An asparagine in a loop of ribonuclease T1, an RNA-cleaving fungal enzyme, lay where two helices of a 64-residue minibinder met this target.

Target sequence: MKFTLATASIFFLSLASALPADDFAGLQERGEPSNAPIDWDGPNASASIKCGKNTYDGHDIYLATQHAVNLGMLDPPETRGAKNYPHPFDNDNSKNVQLHFPAHCPEHDQNRKEYPLVKNGPYNGGKNNKKYGDERVVFYYDGKAQGVDGHPLVYYCGLMTHEGAVPGGFLQCPDGK

Starting binder: MEKVEKVFEKFDKDFRKDFEFFLKYKNLTPEEVFFKPTPKIAKLFARFLEREMRRLERALERLQ

Backbone model:
């Protein structure tokens, strides 16, 4: 147990001695510019989740969710792609879609939304709207709640895929937690 | 046994990756976390560690 913390301490001392600000700023610029962090309970970055034909890590899921929340926080709120992501997600009994979400992701709440989950994301629509794929992250954000750090408090609901589902339906993927 | 060692080896690799992303997405440096952290930073790091420890505990329970 304690050896893990000692290993982390040695790692931190090495990073502290080599702190060029430009390296850190470069990492931020690879993804979507200016997405603010979220405070959320989703899978850790190291998680590896097969969903449909793809395998996603917790970083892929974080980026999709972070971007979706940031789009909703714009004034006016924005969406991406012809399907207007993010948008509310409810189960659809007419398609035998009965996904199971945690209690903090209530059914029939407009704050429970879906966003495309892709490798090398986040999905951003644009002229290549066809790239939203089959996988979605479902998340809950009430538009106001803040976590400990003052960032949006977002709840992870789960992953789902069209792969292998009835037309217009979804199958639930492992939650990676 | 060897199975326990494999769990800790995997946890160590995963922890390093998870911590790198914790720093990146909270816009923190290792110094801010370990050298005179603010109360908010300390609370964030404590929560991060708690989640990591729960993941390790679950992995060890699966060996039983």

All structures were computed, and every effect reflects a model's assessment of the interface rather than a measurement. That asparagine, target N44, initially touched binder D18 in helix 1 and E52 in helix 3. Below, changed positions belong to the binder and their contact partners to the target.

## Mutant 1

Three changes came together: D to H at position 14, K to M at 17 and R to H at 47. In helix 1, D14 had touched target S46, while K17 lay against A45 and S46 and paired with D57. In helix 3, R47 had formed a salt bridge with D39. When these changes were introduced, predicted binding declined sharply. No reliable pose emerged. Losing the salt bridges may have mattered, but no change was isolated.

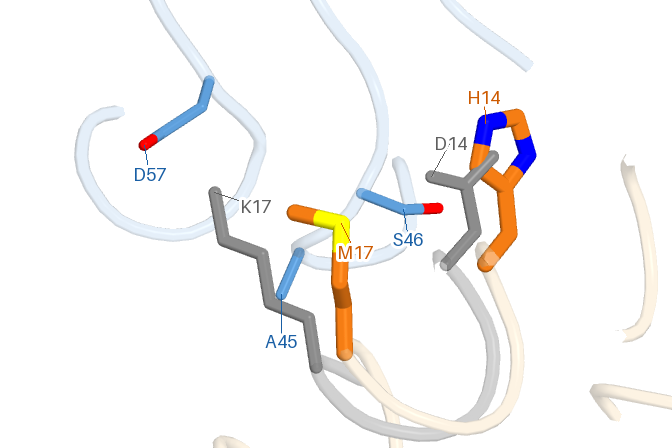
Changes at 14 (D to H) and 17 (K to M), with old side chains gray, new ones orange and target A45, S46 and D57 blue. The close-ups each come from a single predicted structure, whose polar contacts are dashed; only those that persist from model to model count as bonds in the text.

## Mutant 2

K to Y at position 26 replaced a helix 1 lysine that bridged target D39 and D149. The variant was predicted to perform far worse than the running best. Its placement was uncertain, suggesting that this background relied on those charge pairs.

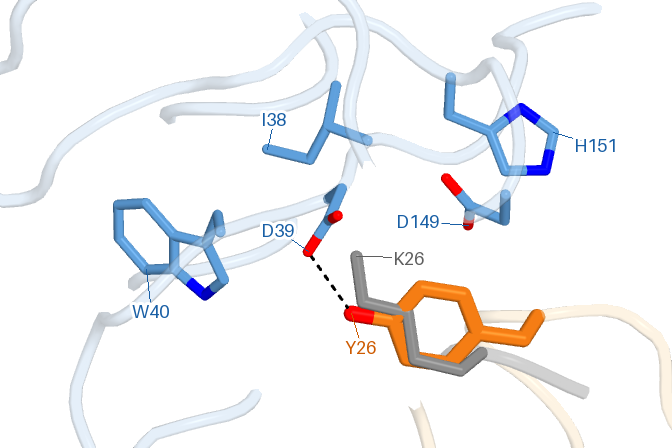
K to Y at 26, near target D39, D149 and H151.

## Mutant 3

L to P at position 44 replaced a helix 3 leucine resting on target V148 and D149. Relative to the running best, modelled binding deteriorated severely. The complex was poorly defined, perhaps because proline, lacking a backbone amide hydrogen, disturbed the helix.

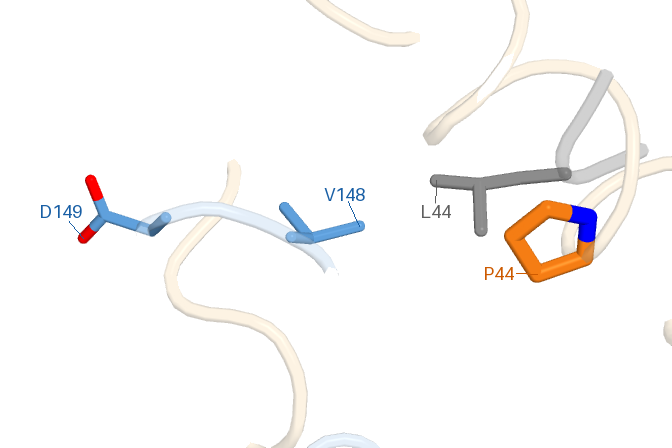
L to P at 44, beside target V148 and D149.

## Mutant 4

D to P at position 14 altered a helix 1 contact with target S46. Expected affinity stood far below that of the running best. No dependable pose was found, and helix distortion was again plausible.

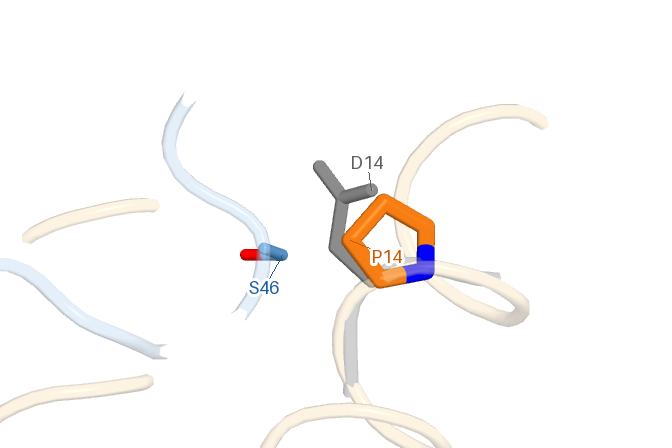
D to P at 14, overlaid on the earlier pose beside target S46.

## Mutant 5

K to R at position 43 accompanied R to S at 55, both in helix 3. K43 had rested on target V148, and R55 had grazed N44 and S46. With these changes, predicted binding improved, and the mutant became the running best.

In a shifted pose, R43 only brushed V148, as S55 did N44. However, binder K40 now met V148, and binder R51 hydrogen-bonded to N44. The benefit may therefore have come indirectly, through repositioning.

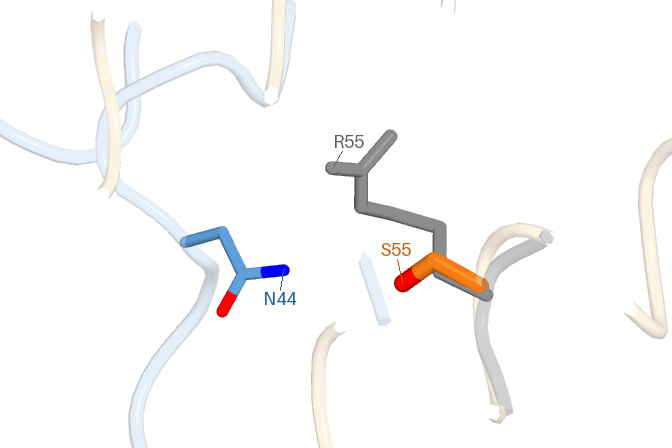
R to S at 55 near target N44, with the old binder overlaid on the new pose.

## Mutant 6

K to E at position 24 was paired with K to Y at 26. K24, in helix 1, had skimmed target L27 and E32, while K26 bridged D39 and D149. The variant performed worse than the running best in the prediction. E24 grazed H59, and Y26 lay against P37 and H151 and hydrogen-bonded to D149. These gains apparently did not offset losing the salt bridges and contacts elsewhere with A45, N44 and V148.

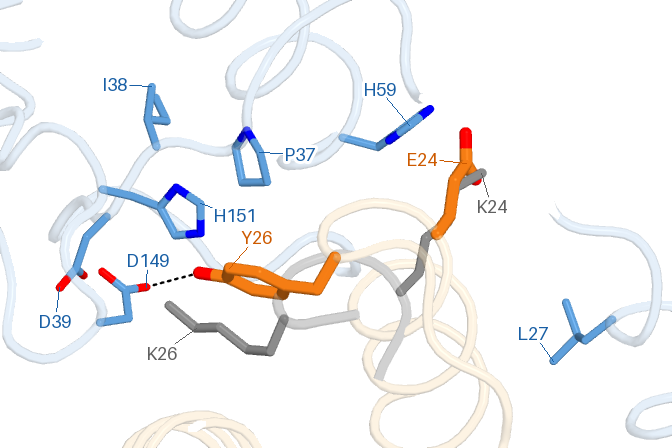
K to E at 24 and K to Y at 26, near target P37, H59, D149 and H151.

## Mutant 7

K to Y at position 26 was tried alone in the mutant 5 background, again replacing the partner of target D39 and D149. Computed binding deteriorated steeply. No trustworthy pose resulted, suggesting that this background also depended on the lysine.

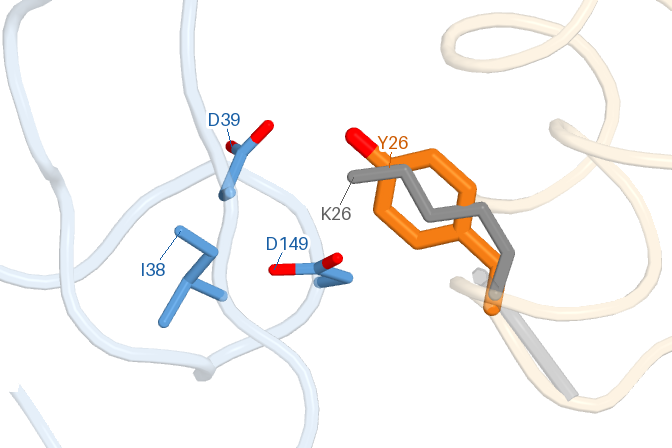
K to Y at 26, overlaid on the earlier pose near target D39 and D149.

## Mutant 8

R to I at position 51 replaced a helix 3 arginine hydrogen-bonded to target N44 and the G42 backbone. Predicted affinity fell far below that of the running best. The binder could not be placed reliably, possibly because isoleucine's short, nonpolar side chain cannot supply those bonds.

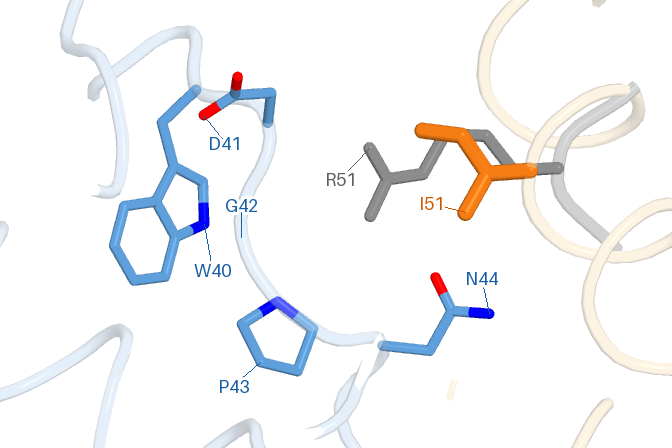
R to I at 51, beside the target loop from W40 to N44.

## Mutant 9

This mutant combined K to E at positions 3 and 24 with K to Y at 26, all in helix 1. K3 had no stable partner, K24 had grazed target L27 and E32, and K26 had bridged D39 and D149. When the changes were introduced, modelled binding declined greatly.

Neither glutamate held a contact, while Y26 met P37 and H151. The pose shifted, bringing binder R16 onto target L15 but losing packing at A45 and V148, which may have compounded the missing salt bridges.

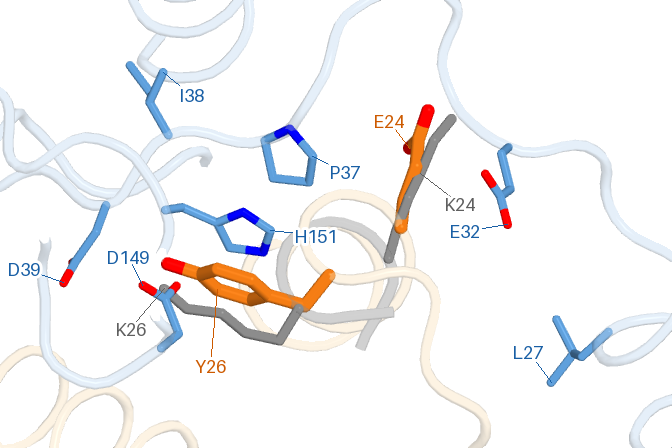
K to E at 24 and K to Y at 26, near target L27, P37, D39 and H151.

## Mutant 10

The changes were R to N at position 16, K to G at 17 and L to A at 44. R16, in helix 1, had touched target A18; K17 had engaged A45, S46 and D57; and L44 had met V148 and D149. The variant was predicted to perform far worse than the running best. The binder sat differently, and none of the new residues kept a steady contact, plausibly for lack of reach.

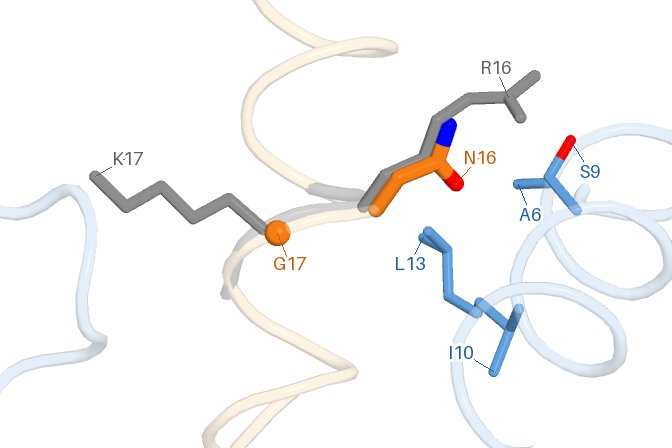
R to N at 16 and K to G at 17, with the old binder overlaid on the new pose near target A6, S9, I10 and L13.

## Mutant 11

S to Y at position 55 enlarged a residue that had brushed target N44. Relative to the running best, computed binding deteriorated sharply. Y55 hydrogen-bonded to N44 and lay against it and K177, while binder K40 left V148. These contacts did not readily explain so large a loss.

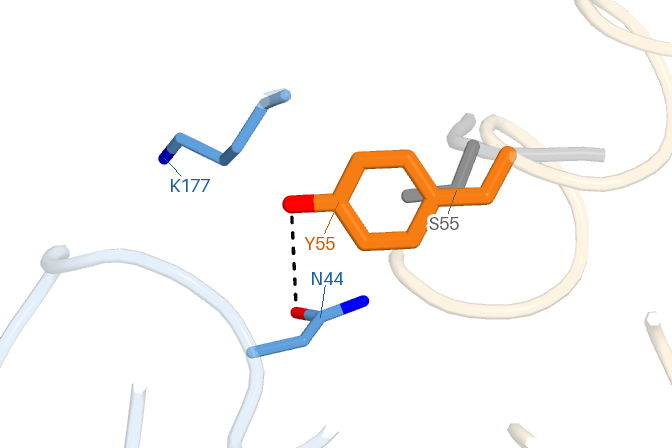
S to Y at 55, beside target N44 and K177.

## Mutant 12

Y to V at position 25 came with K to Y at 26 and K to N at 36. Y25, in helix 1, had hydrogen-bonded to target H59 and leaned on Y62, K26 had bridged D39 and D149, and loop residue K36 had no stable partner. Expected affinity stood above that of the running best, and all three changes were kept.

In a different pose, V25 nestled against P37 and Y62, and Y26 against P37 and H151, while N36 stayed free. The smaller valine may have let hydrophobic packing replace the charge pairs, although a contribution from N36 could not be excluded.

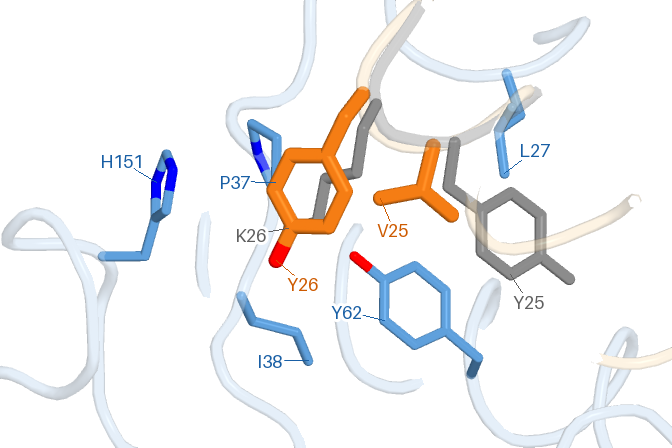
Y to V at 25 and K to Y at 26 near target P37, Y62 and H151, with the old binder overlaid on the new pose.

## Mutant 13

K to E at position 13 reversed the charge of a helix 1 residue with no lasting target contact. With this change, predicted binding improved, giving a new running best. E13 also lacked a partner, but the pose shifted. Binder F8 and R58 reached target F3 and K177, respectively, while binder R51 lost its packing against W40 and R54 its salt bridge to D41. Direct contacts did not explain the gain; longer-range electrostatics may have contributed.

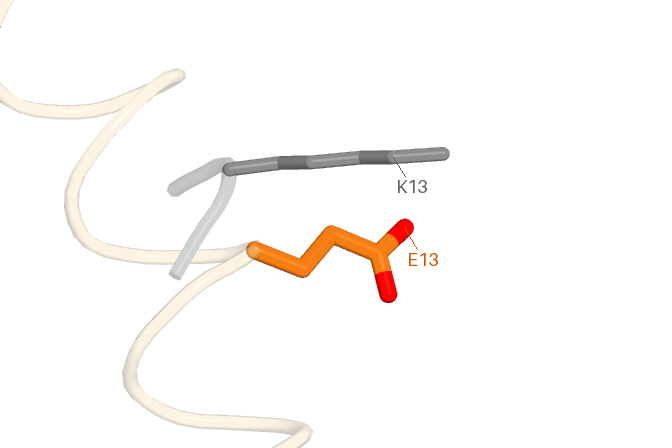
K to E at 13, with no target residue close enough to draw.

## Mutant 14

L to Q at position 28 accompanied E to T at 52. Loop residue L28 had no regular partner, whereas E52 had hydrogen-bonded to target N44. In the model, the variant performed far worse than the running best. Neither new residue held a contact. The shifted binder brought its F15 onto target F11 and F12 but lost packing at H151, V148 and K177. Threonine may have been too short to reach N44, though its effect was not isolated.

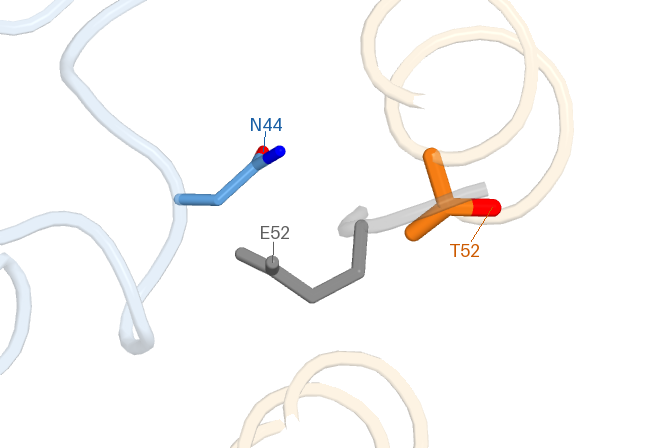
E to T at 52, near target N44.

## Mutant 15

N to G at position 27 removed a loop side chain without a steady partner. Predicted binding persisted essentially unchanged, and the change was not kept. Although the pose shifted, G27 likewise made no lasting contact, consistent with a minor role.

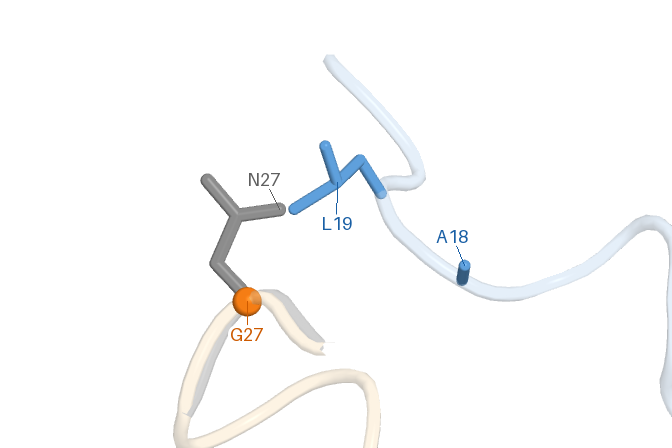
N to G at 27 near target A18 and L19, with the old binder overlaid on the new pose.

## Mutant 16

The changes were D to Y at position 18, K to G at 40 and E to L at 52. D18 had touched target N44 and hydrogen-bonded to S46 and the backbone of A45 and S46. In helix 3, K40 had skimmed D23, L27 and D149, and E52 had bonded to N44. Computed affinity stood far below that of the running best. No credible pose remained, perhaps because hydrogen bonds to the loop were removed from both helices at once.

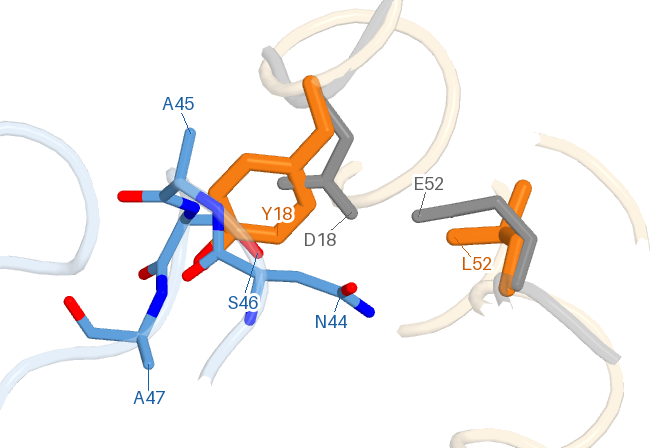
D to Y at 18 and E to L at 52, overlaid on the earlier pose near target N44, A45 and S46.

## Mutant 17

N to Y at position 27 joined A to I at 46 and R to A at 47. N27 had no stable partner. In helix 3, A46 had rested on target L13, and R47 had paired with D39 and touched V148. When these changes were introduced, predicted binding declined. In a shifted pose, Y27 grazed S34, I46 held no contact and A47 kept only V148. The lost salt bridge or the added bulk at 46 could have been responsible.

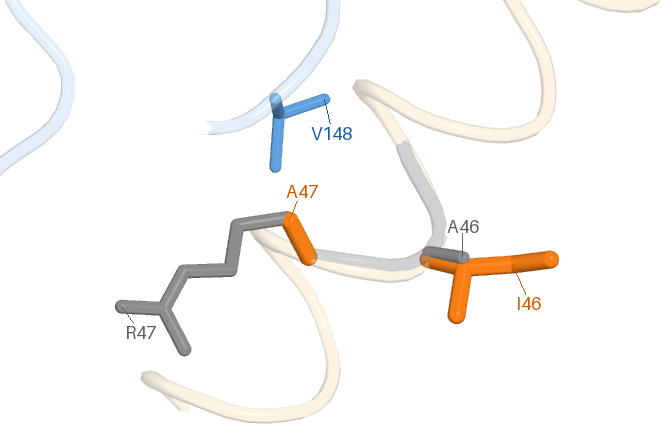
A to I at 46 and R to A at 47 near target V148, with the old binder overlaid on the new pose.

## The resulting design

Mutant 13 was the best overall, with a confidently modelled interface and predicted binding far better than the starting binder's. It carried K to E at position 13, Y to V at 25, K to Y at 26, K to N at 36, K to R at 43 and R to S at 55.

Final binder: MEKVEKVFEKFDEDFRKDFEFFLKVYNLTPEEVFFNPTPKIARLFARFLEREMRSLERALERLQ

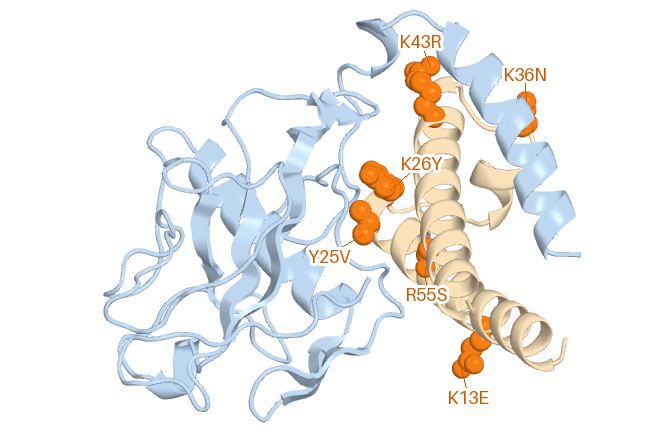
The final complex, with the target pale blue, the binder pale orange and side chains differing from the start as orange spheres.

The predictions favored polar side chains along the target loop from D39 to S46. Binder D18 bonded to A45 and S46, R47 paired with D39, R51 bonded to the W40 and G42 backbone, and R51, E52 and S55 converged on N44. Hydrophobic packing complemented this network, with binder F21, V25 and Y26 together covering target P37, H59, Y62 and H151. Away from direct contact, glutamate was preferred to lysine at position 13.

Tyrosine at 26 was favored only alongside V25 and N36; otherwise lysine fared better. The predictions argued against proline at helical positions 14 and 44, isoleucine at 51, tyrosine at 55, and combinations that stripped the charged side chains from 17, 18, 47 or 52.